# Side-chain changes in a nanobody directed at a DUF503 protein

The starting design was a 113-residue nanobody (VHH), modelled against a DUF503 domain-containing protein from *Microlunatus phosphovorus*. All structures and outcomes described here came from computation, and none was measured experimentally.

Target sequence: MVMSAFCCPDRRIRSISHHPRALPARTPRQCLPVSDNLPAMFAWVGVIEFDLLLGEVFSLKQKRSVIRPLIAELKRTYAVSVAEVAHHDLHRRAGIAVAVVAGDPAHLTEVLDTIERQVSGHPEFTLVSAERRLRGPED

Starting design: DVQLVESGGGLVQPGGSLRLSCAASESIIRLYALAWYRQGPGEQRELVAVIFINGDTDYADSVKGRFTISRDNAKNMVYLLMSNLRPEDTAVYYCNRYGHGPWGQGTQVTVSS

A model of the two together, with the target as the first chain:
């Protein structure tokens, strides 16, 4: 009889990369034995976070009138979740995150590429950065 | 691999009707807004109709009221139903991810008296 025991890792999102890997273990605890036959998962999650600089914007009200249409446009065009996630109190800057779920990382990469091209083409924004993280079913 | 395949074009008389079909993978049908474009002889490609993720549609002014875009998620298809066709509707019609390439071969629609 062979028993395998694995510590249950504390799942902490440090980055979503193009290859899945287990997150590091955290505070050690007594771990119960883990079955080698865990249920399979199939989902991939991709996130892209845009750091946008807005020109001719001088108030938070003006910022909303530029950012809300962008968020609505992305939600209409792609099957994604979109939110402002940073720089809420800055009228000339916005952090916008977009998340998508698919069963295949190639499809995630393609849709994130497409979204980035679309956001980069907006004349109202300067795209300061676009950071991506992908997380696979074995993360 | 992005693959959208257009079909259903042909020769039709003015005032006639035709339904174009676009086959794509489940992921393309699910993840993107989808659109029909057309390119007439010596003209630039132009947007004809779009169907968005939420099912809303929009049309070029020149086809509004005559053309209908629809999506069938169960069959992984997008359609363009064209009614009351005119000679100026003669073009190669393309199905696309709302302007994001690559472009297929298209399907020829010819409206001739």
């Amino acid at each position: 009889m062979v028993m395998s025991a694995f510590c249950c890792p504390d799942r902490r999102i440090r980055s979503i990369s193009h290859h899945p890997r287990a997150l590091p273990a955290r505070t050690p605890r007594q771990c119960l034995p883990v079955s080698d036959n865990l249920p399979a998962m199939f989902a991939w999650v991709g996130v892209i976070e845009f750091d946008l600089l807005l020109g001719e914007v001088f108030s938070l009200k003006q910022k909303r009138s530029v950012i809300r249409p962008l968020i609505a446009e992305l939600k209409r065009t792609y099957a994604v979740s979109v939110a402002e996630v940073a720089h809420h109190d800055l009228h000339r800057r916005a952090g916008i995150a977009v998340a998508v779920v698919a069963g295949d990382p190639a499809h995630l990469t393609e849709v994130l590429d497409t979204i980035e091209r679309q956001v980069s083409g907006h004349p109202e924004f300067t795209l300061v950065s676009a950071e991506r993280r992908l997380r696979g079913p074995e993360d | 691999d992005v693959q959208l395949v257009e079909s259903g074009g042909g020769l039709v008389q003015p005032g006639g009707s035709l339904r174009l079909s676009c086959a794509a993978s489940e992921s393309i049908i699910r993840l993107y807004a989808l659109a029909w474009y057309r390119q007439g002889p010596g003209e630039q490609r132009e947007l004809v109709a779009v169907i968005f993720i939420n099912g809303d549609t929009d049309y070029a002014d020149s086809v509004k009221g005559r053309f209908t875009i629809s999506r069938d998620n169960a069959k992984n298809m997008v359609y363009l139903l064209m009614s009351n066709l005119r000679p100026e509707d003669t073009a190669v019609y393309y199905c696309n991810r709302y302007g994001h390439g690559p472009w297929g071969q298209g399907t020829q629609v010819t409206v001739s008296s």

Residues are numbered sequentially along each chain, without an antibody numbering scheme.

The nanobody sat across two target helices and an adjoining loop. Its L31 and A33 in CDR1 and I53 in CDR2 formed backbone-to-backbone hydrogen bonds with target A79, T77 and R76, respectively. Binder Y32 lay against target Y78, V111 and T114, while binder F52 rested on target R76. In CDR3, R97 formed a salt bridge with target E110, and H100 hydrogen-bonded to target Y78. Binder V2 and S27 met target E110 and H107, respectively.

Each variant was made from the current lead, the best design up to that point, and compared with it.

## 1. Y32M

Y32M, in CDR1, was predicted to be very harmful. The tyrosine had lain against target Y78, V111 and T114 and hydrogen-bonded to the backbone of V111. With methionine, the nanobody could not be placed reliably on the target. Methionine is hydrophobic but flexible, with neither a ring nor a hydroxyl, so the site probably needed more than nonpolar bulk. The starting design remained the current lead.

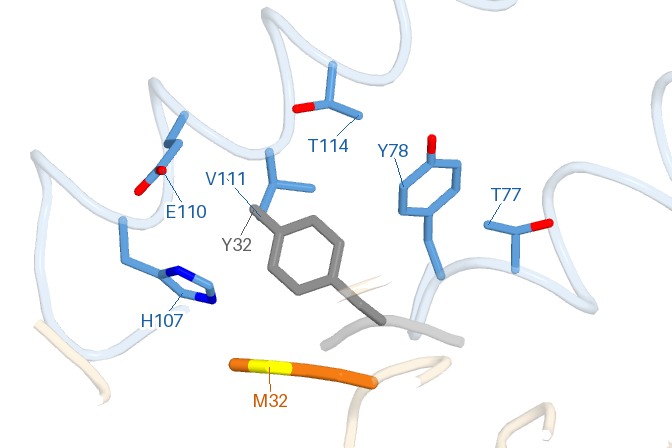
Y32M near target Y78, V111 and T114, with the old side chain in gray, the new one in orange and target residues in blue. Throughout, dashed lines are the polar contacts of just the one model drawn; the text goes by what most predictions agree on, which may be fewer bonds.

## 2. Y98S

The CDR3 change Y98S brought a large predicted loss and was discarded. Binder Y98 had only grazed target T77, yet the serine variant had no dependable binding arrangement. So slight a contact does not explain the result. The ring may have helped to support the shape of CDR3.

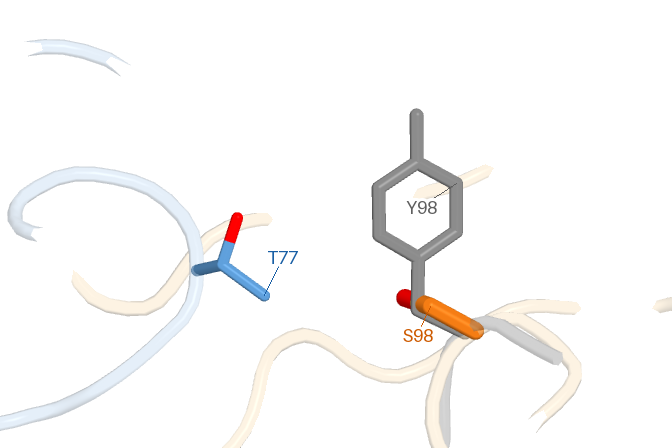
Y98S beside target T77, with the variant laid onto the earlier design's pose.

## 3. L31F+F52Y+D58E

With L31F in CDR1 and F52Y+D58E in CDR2, the modelled interface improved. Binder L31 had contributed only its backbone hydrogen bond to target A79. Phenylalanine kept that bond and also reached target A79, V100, A102 and V111, a nonpolar patch well suited to an aromatic ring.

The other changes converged on target R76. Binder Y52 rested against it as phenylalanine had, and added a hydrogen bond. Binder D58 had made no persistent contact, whereas glutamate, longer by one methylene group, formed a salt bridge with the arginine.

Elsewhere, binder E26 gained a hydrogen bond to target H107 and binder I28 settled against target H107 and E110, while binder V2 and S27 lost their earlier interactions. Each change had a plausible benefit, but their contributions could not be separated. All three were carried forward in the new lead.

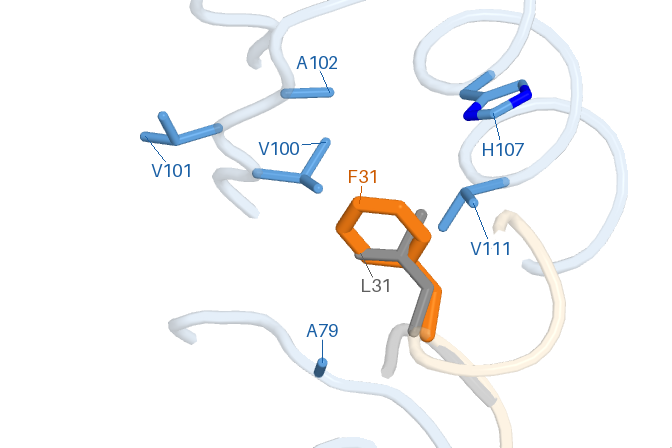
L31F among target A79, V100, A102 and V111.

## 4. I53S+N54G+D56N

The CDR2 variant I53S+N54G+D56N was expected to be a much weaker binder. In the current lead, I53 shared a backbone hydrogen bond with target R76 and lay along the stretch from R76 to A79. Binder N54 and D56 had no lasting target contacts. The variant gave no trustworthy model of the complex. Serine would remove much of the nonpolar surface, and glycine could loosen the loop, but no single change could be blamed. None was kept.

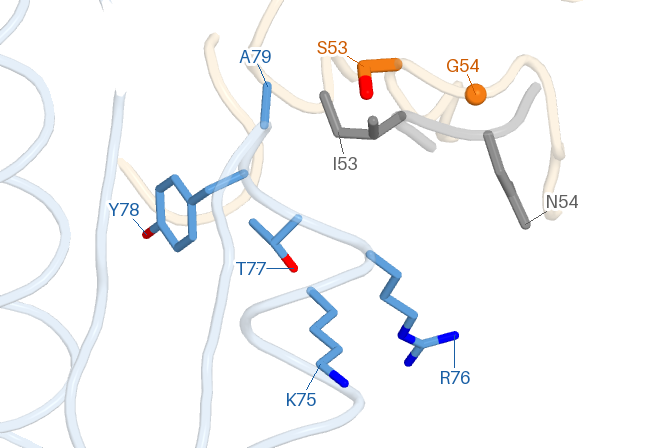
I53S+N54G superimposed on the earlier design's pose, beside target residues K75 to A79.

## 5. R97K

R97K, in CDR3, produced a predicted gain. In the current lead, the arginine formed a salt bridge with target E110 and a hydrogen bond with target T114, while lying near the positively charged target R117. Lysine kept both bonds and also fitted against T114. Its slimmer end group may have suited this helix surface better, although the like charge of R117 remained close.

Binder V2 regained contact with target E110, while binder I28 drew away from target V111 and the binder's F31 ring from target A79. The variant became the current lead.

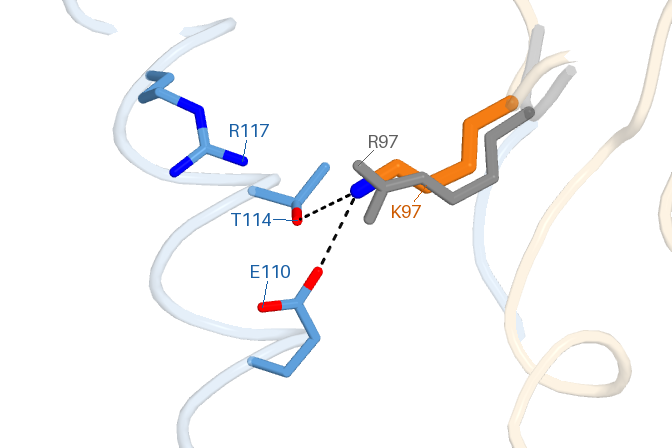
R97K with target E110, T114 and R117.

## 6. I28N

The modelled interface deteriorated sharply with I28N in CDR1. Isoleucine had rested against target H107 and E110, whereas asparagine hardly reached them. Binder S27 gained a hydrogen bond to target E110, but binder K97 lost its bond to target T114. Even polar residues offer ring faces and methylene groups, and a branched hydrocarbon probably covered these better than an amide did. The lead retained I28.

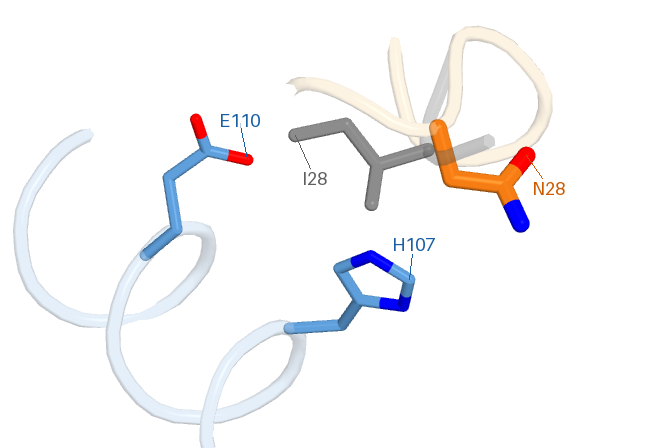
I28N next to target H107 and E110.

## 7. I53T+D56N+K97R

Combining I53T+D56N in CDR2 with the CDR3 reversion K97R was predicted to be very harmful. Threonine still touched target Y78 and A79, but lost isoleucine's contacts with target R76 and T77, including the backbone hydrogen bond. The salt bridge from binder E58 to target R76 also disappeared. Binder position 56 stayed out of steady contact, and the restored arginine held target E110 but did not engage T114.

A loosened hold on target R76 was a likely contributor, though the variant also undid the earlier predicted gain at position 97. It was set aside.

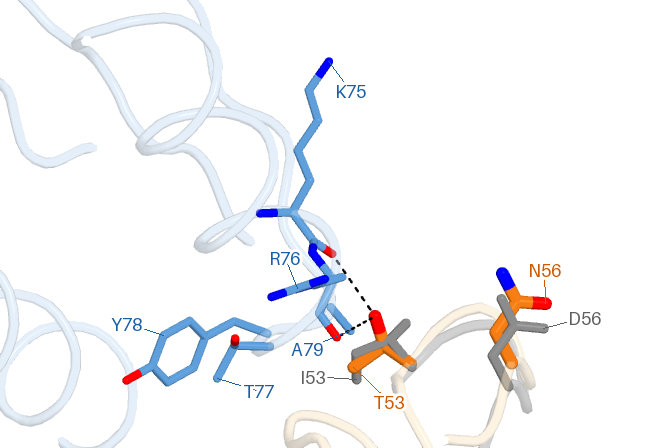
I53T+D56N with target residues K75 to A79.

## 8. F31Y+Y32D+Y52S

A large predicted loss followed F31Y+Y32D+Y52S, spanning CDR1 and CDR2. The original rings had covered the patch around target V100, the surface around target Y78 and T114, and target R76, respectively. No reliable placement emerged for the variant. Aspartate brought a charge to a largely nonpolar site, serine was probably too short to cover the arginine, and tyrosine added a hydroxyl near hydrophobic residues. Any of these could have contributed, and the current lead stood.

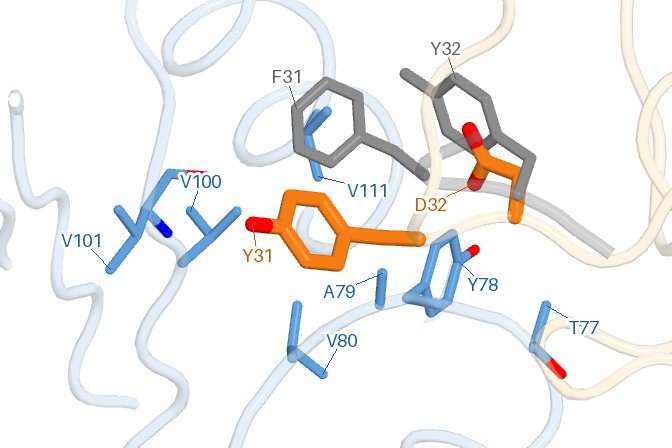
F31Y+Y32D overlaid on the earlier design's pose, near target Y78, A79, V100 and V111.

## 9. I53L

I53L alone was expected to give a far weaker binder and was not adopted. The CDR2 isoleucine had contacted target R76, T77, Y78 and A79, but with leucine the position of the nanobody became uncertain. The two side chains have the same size and similar hydrophobicity, and differ in where they branch. This suggested that shape mattered here, perhaps for maintaining the backbone hydrogen bond to target R76.

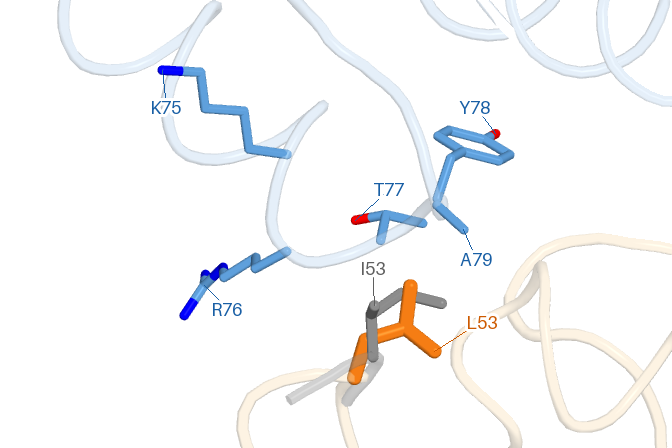
I53L alongside target R76, T77, Y78 and A79.

## 10. Y52K+K97H+Y98F

With Y52K in CDR2 and K97H+Y98F in CDR3, the modelled interface deteriorated greatly. No convincing complex remained, so the reasons could only be inferred. Lysine put a positive charge where tyrosine had bonded to target R76. Histidine, short and mostly neutral, was unlikely to preserve the salt bridge to target E110. Binder Y98 had only brushed target E73 and T77, leaving the role of its hydroxyl unclear. All three changes were dropped.

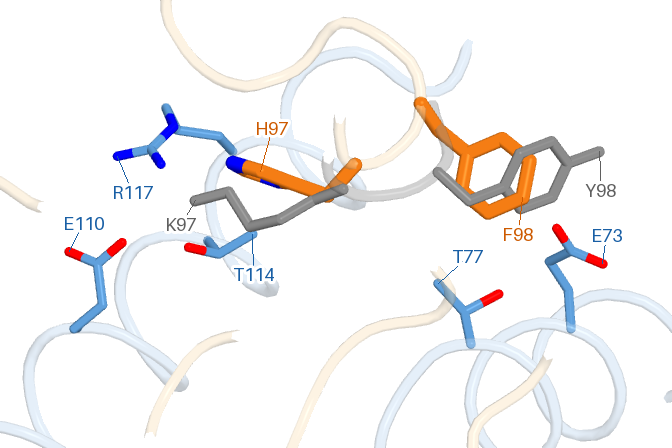
K97H+Y98F placed on the earlier design's pose, with target E73, T77, E110, T114 and R117.

## 11. F31Y

On its own, F31Y in CDR1 was predicted to be strongly harmful. Tyrosine preserved the backbone bond to target A79 and the contacts with target V100, A102 and V111, and it added a hydrogen bond to the backbone of target V101. Elsewhere, binder V2 lost contact with target E110 and binder I28 with target H107. Binder S27 moved against H107, and binder D1 was no longer near the like charge of E110.

These mixed shifts do not readily explain so large an effect. Accommodating the hydroxyl may have displaced neighbouring residues, a reminder that an extra hydrogen bond need not improve a design. F31 stayed in the lead.

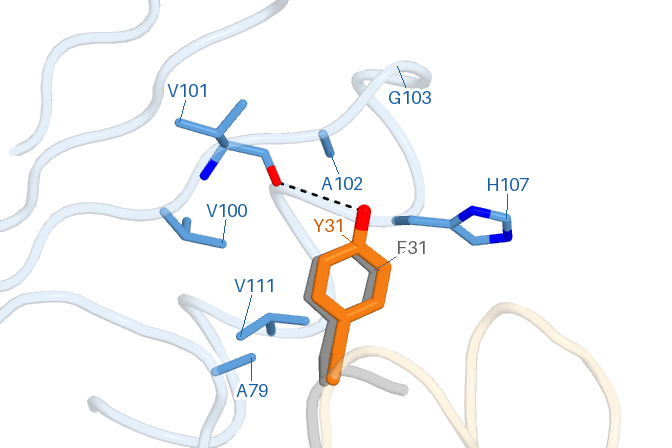
F31Y with target A79, V100, V101, A102, H107 and V111.

## 12. I29L+I53S+K97R

I29L+I53S+K97R, with one change in each CDR, gave a large predicted loss and was rejected. The variant had no well-defined position on the target. Binder I29 had lacked a steady contact, so any effect there was probably indirect. Serine removed the bulk that had lain along target R76 to A79, and arginine replaced the preferred lysine near target T114. The result agreed with the other replacements of binder I53, without isolating that change.

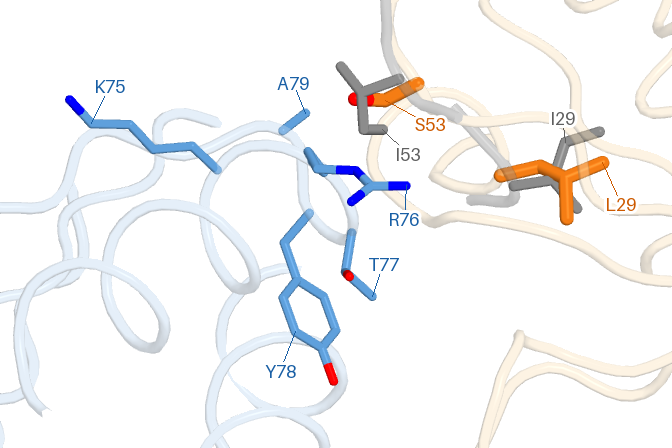
I53S+I29L superimposed on the earlier design's pose, with target residues K75 to A79.

## 13. Y32N

The CDR1 variant Y32N was expected to bind much more weakly. In the current lead, tyrosine lay against target Y78, V111 and T114 and hydrogen-bonded to T114. Asparagine yielded no credible bound arrangement. It can form hydrogen bonds but lacks the reach and flat surface of tyrosine. Together with Y32M, this suggested that neither polarity nor hydrophobicity alone was enough, and Y32 was retained.

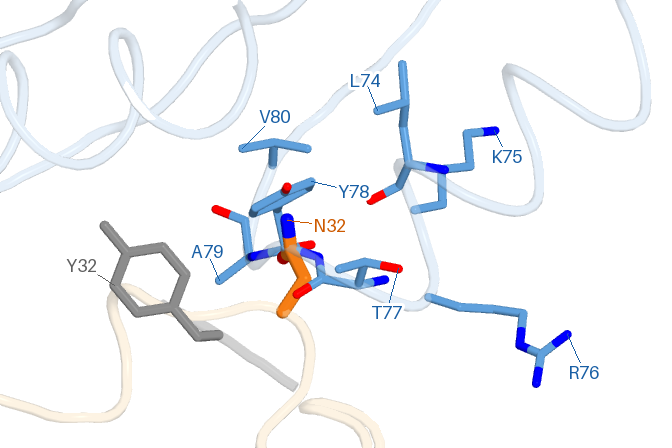
Y32N near target residues L74 to V80.

## 14. A33Y

A33Y, also in CDR1, caused the modelled interface to deteriorate severely. Alanine had sat against target T77, close enough for their backbones to hydrogen-bond. With tyrosine, the complex could not be modelled with confidence. The large ring probably had no room at such a close approach, and the lead kept its alanine.

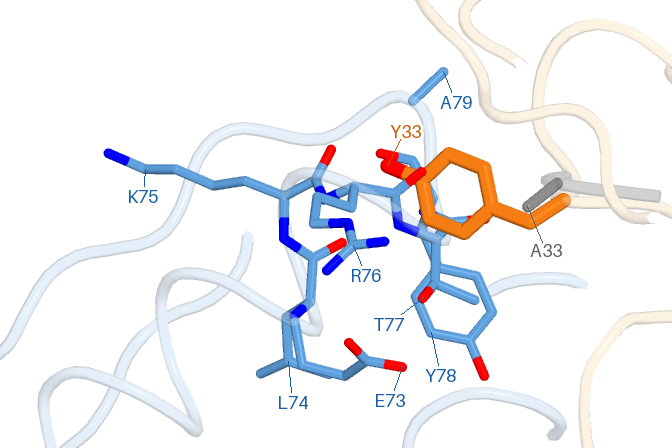
A33Y laid onto the earlier design's pose, beside target residues E73 to A79.

## 15. S27P

The CDR1 change S27P was predicted to be highly harmful and was not kept. Serine had made only glancing contact with target H107, which does not explain why the variant lacked a reliable placement. Proline restricts backbone geometry and removes an amide hydrogen, so it may have distorted the loop carrying binder I28, F31 and Y32.

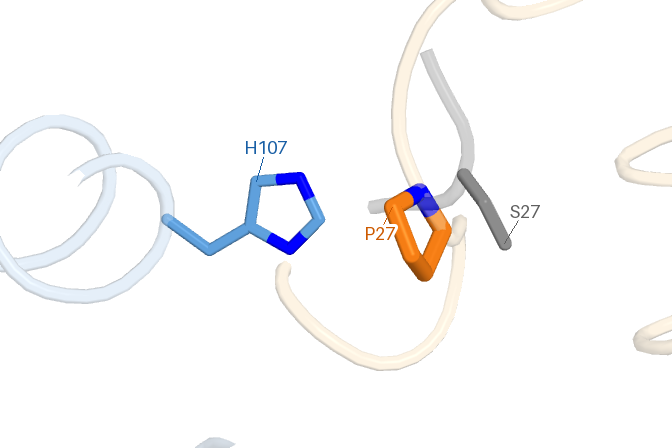
S27P overlaid on the earlier design's pose, next to target H107.

## The final design and what the target favors

The best design was variant 5, carrying L31F+F52Y+D58E+R97K. It was expected to be a much stronger binder than the starting design, and its interface was modelled with confidence.

Final design: DVQLVESGGGLVQPGGSLRLSCAASESIIRFYALAWYRQGPGEQRELVAVIYINGDTEYADSVKGRFTISRDNAKNMVYLLMSNLRPEDTAVYYCNKYGHGPWGQGTQVTVSS

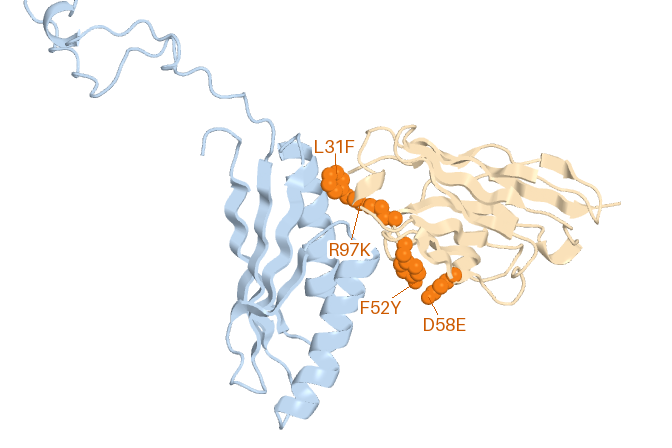
The whole final complex, with the target in pale blue, the binder in pale orange and the side chains that differ from the start as orange spheres.

The predictions favor a binder whose positions 31, 33 and 53 make backbone hydrogen bonds to target A79, T77 and R76, with closely fitting side chains around them. In CDR1, this means isoleucine at 28 against target H107 and E110, phenylalanine at 31 on the nonpolar patch of target V100, A102 and V111, tyrosine at 32 against target Y78 and T114, and a small alanine at 33. In CDR2, isoleucine at 53 is preferred even over leucine.

The target's charged residues are best met by partners of suitable length and shape. Binder Y52 and E58, favored as part of a set with F31, engage target R76, while lysine at binder position 97 suits target E110 and T114 better than arginine does.

The predictions argue against removing the binder's rings at 32 or 98, adding a hydroxyl at 31, placing a polar amide at 28, enlarging 33 or introducing proline at 27. Positions 27 and 98 call for care even though they scarcely meet the target, possibly because they help hold the binding loops in shape.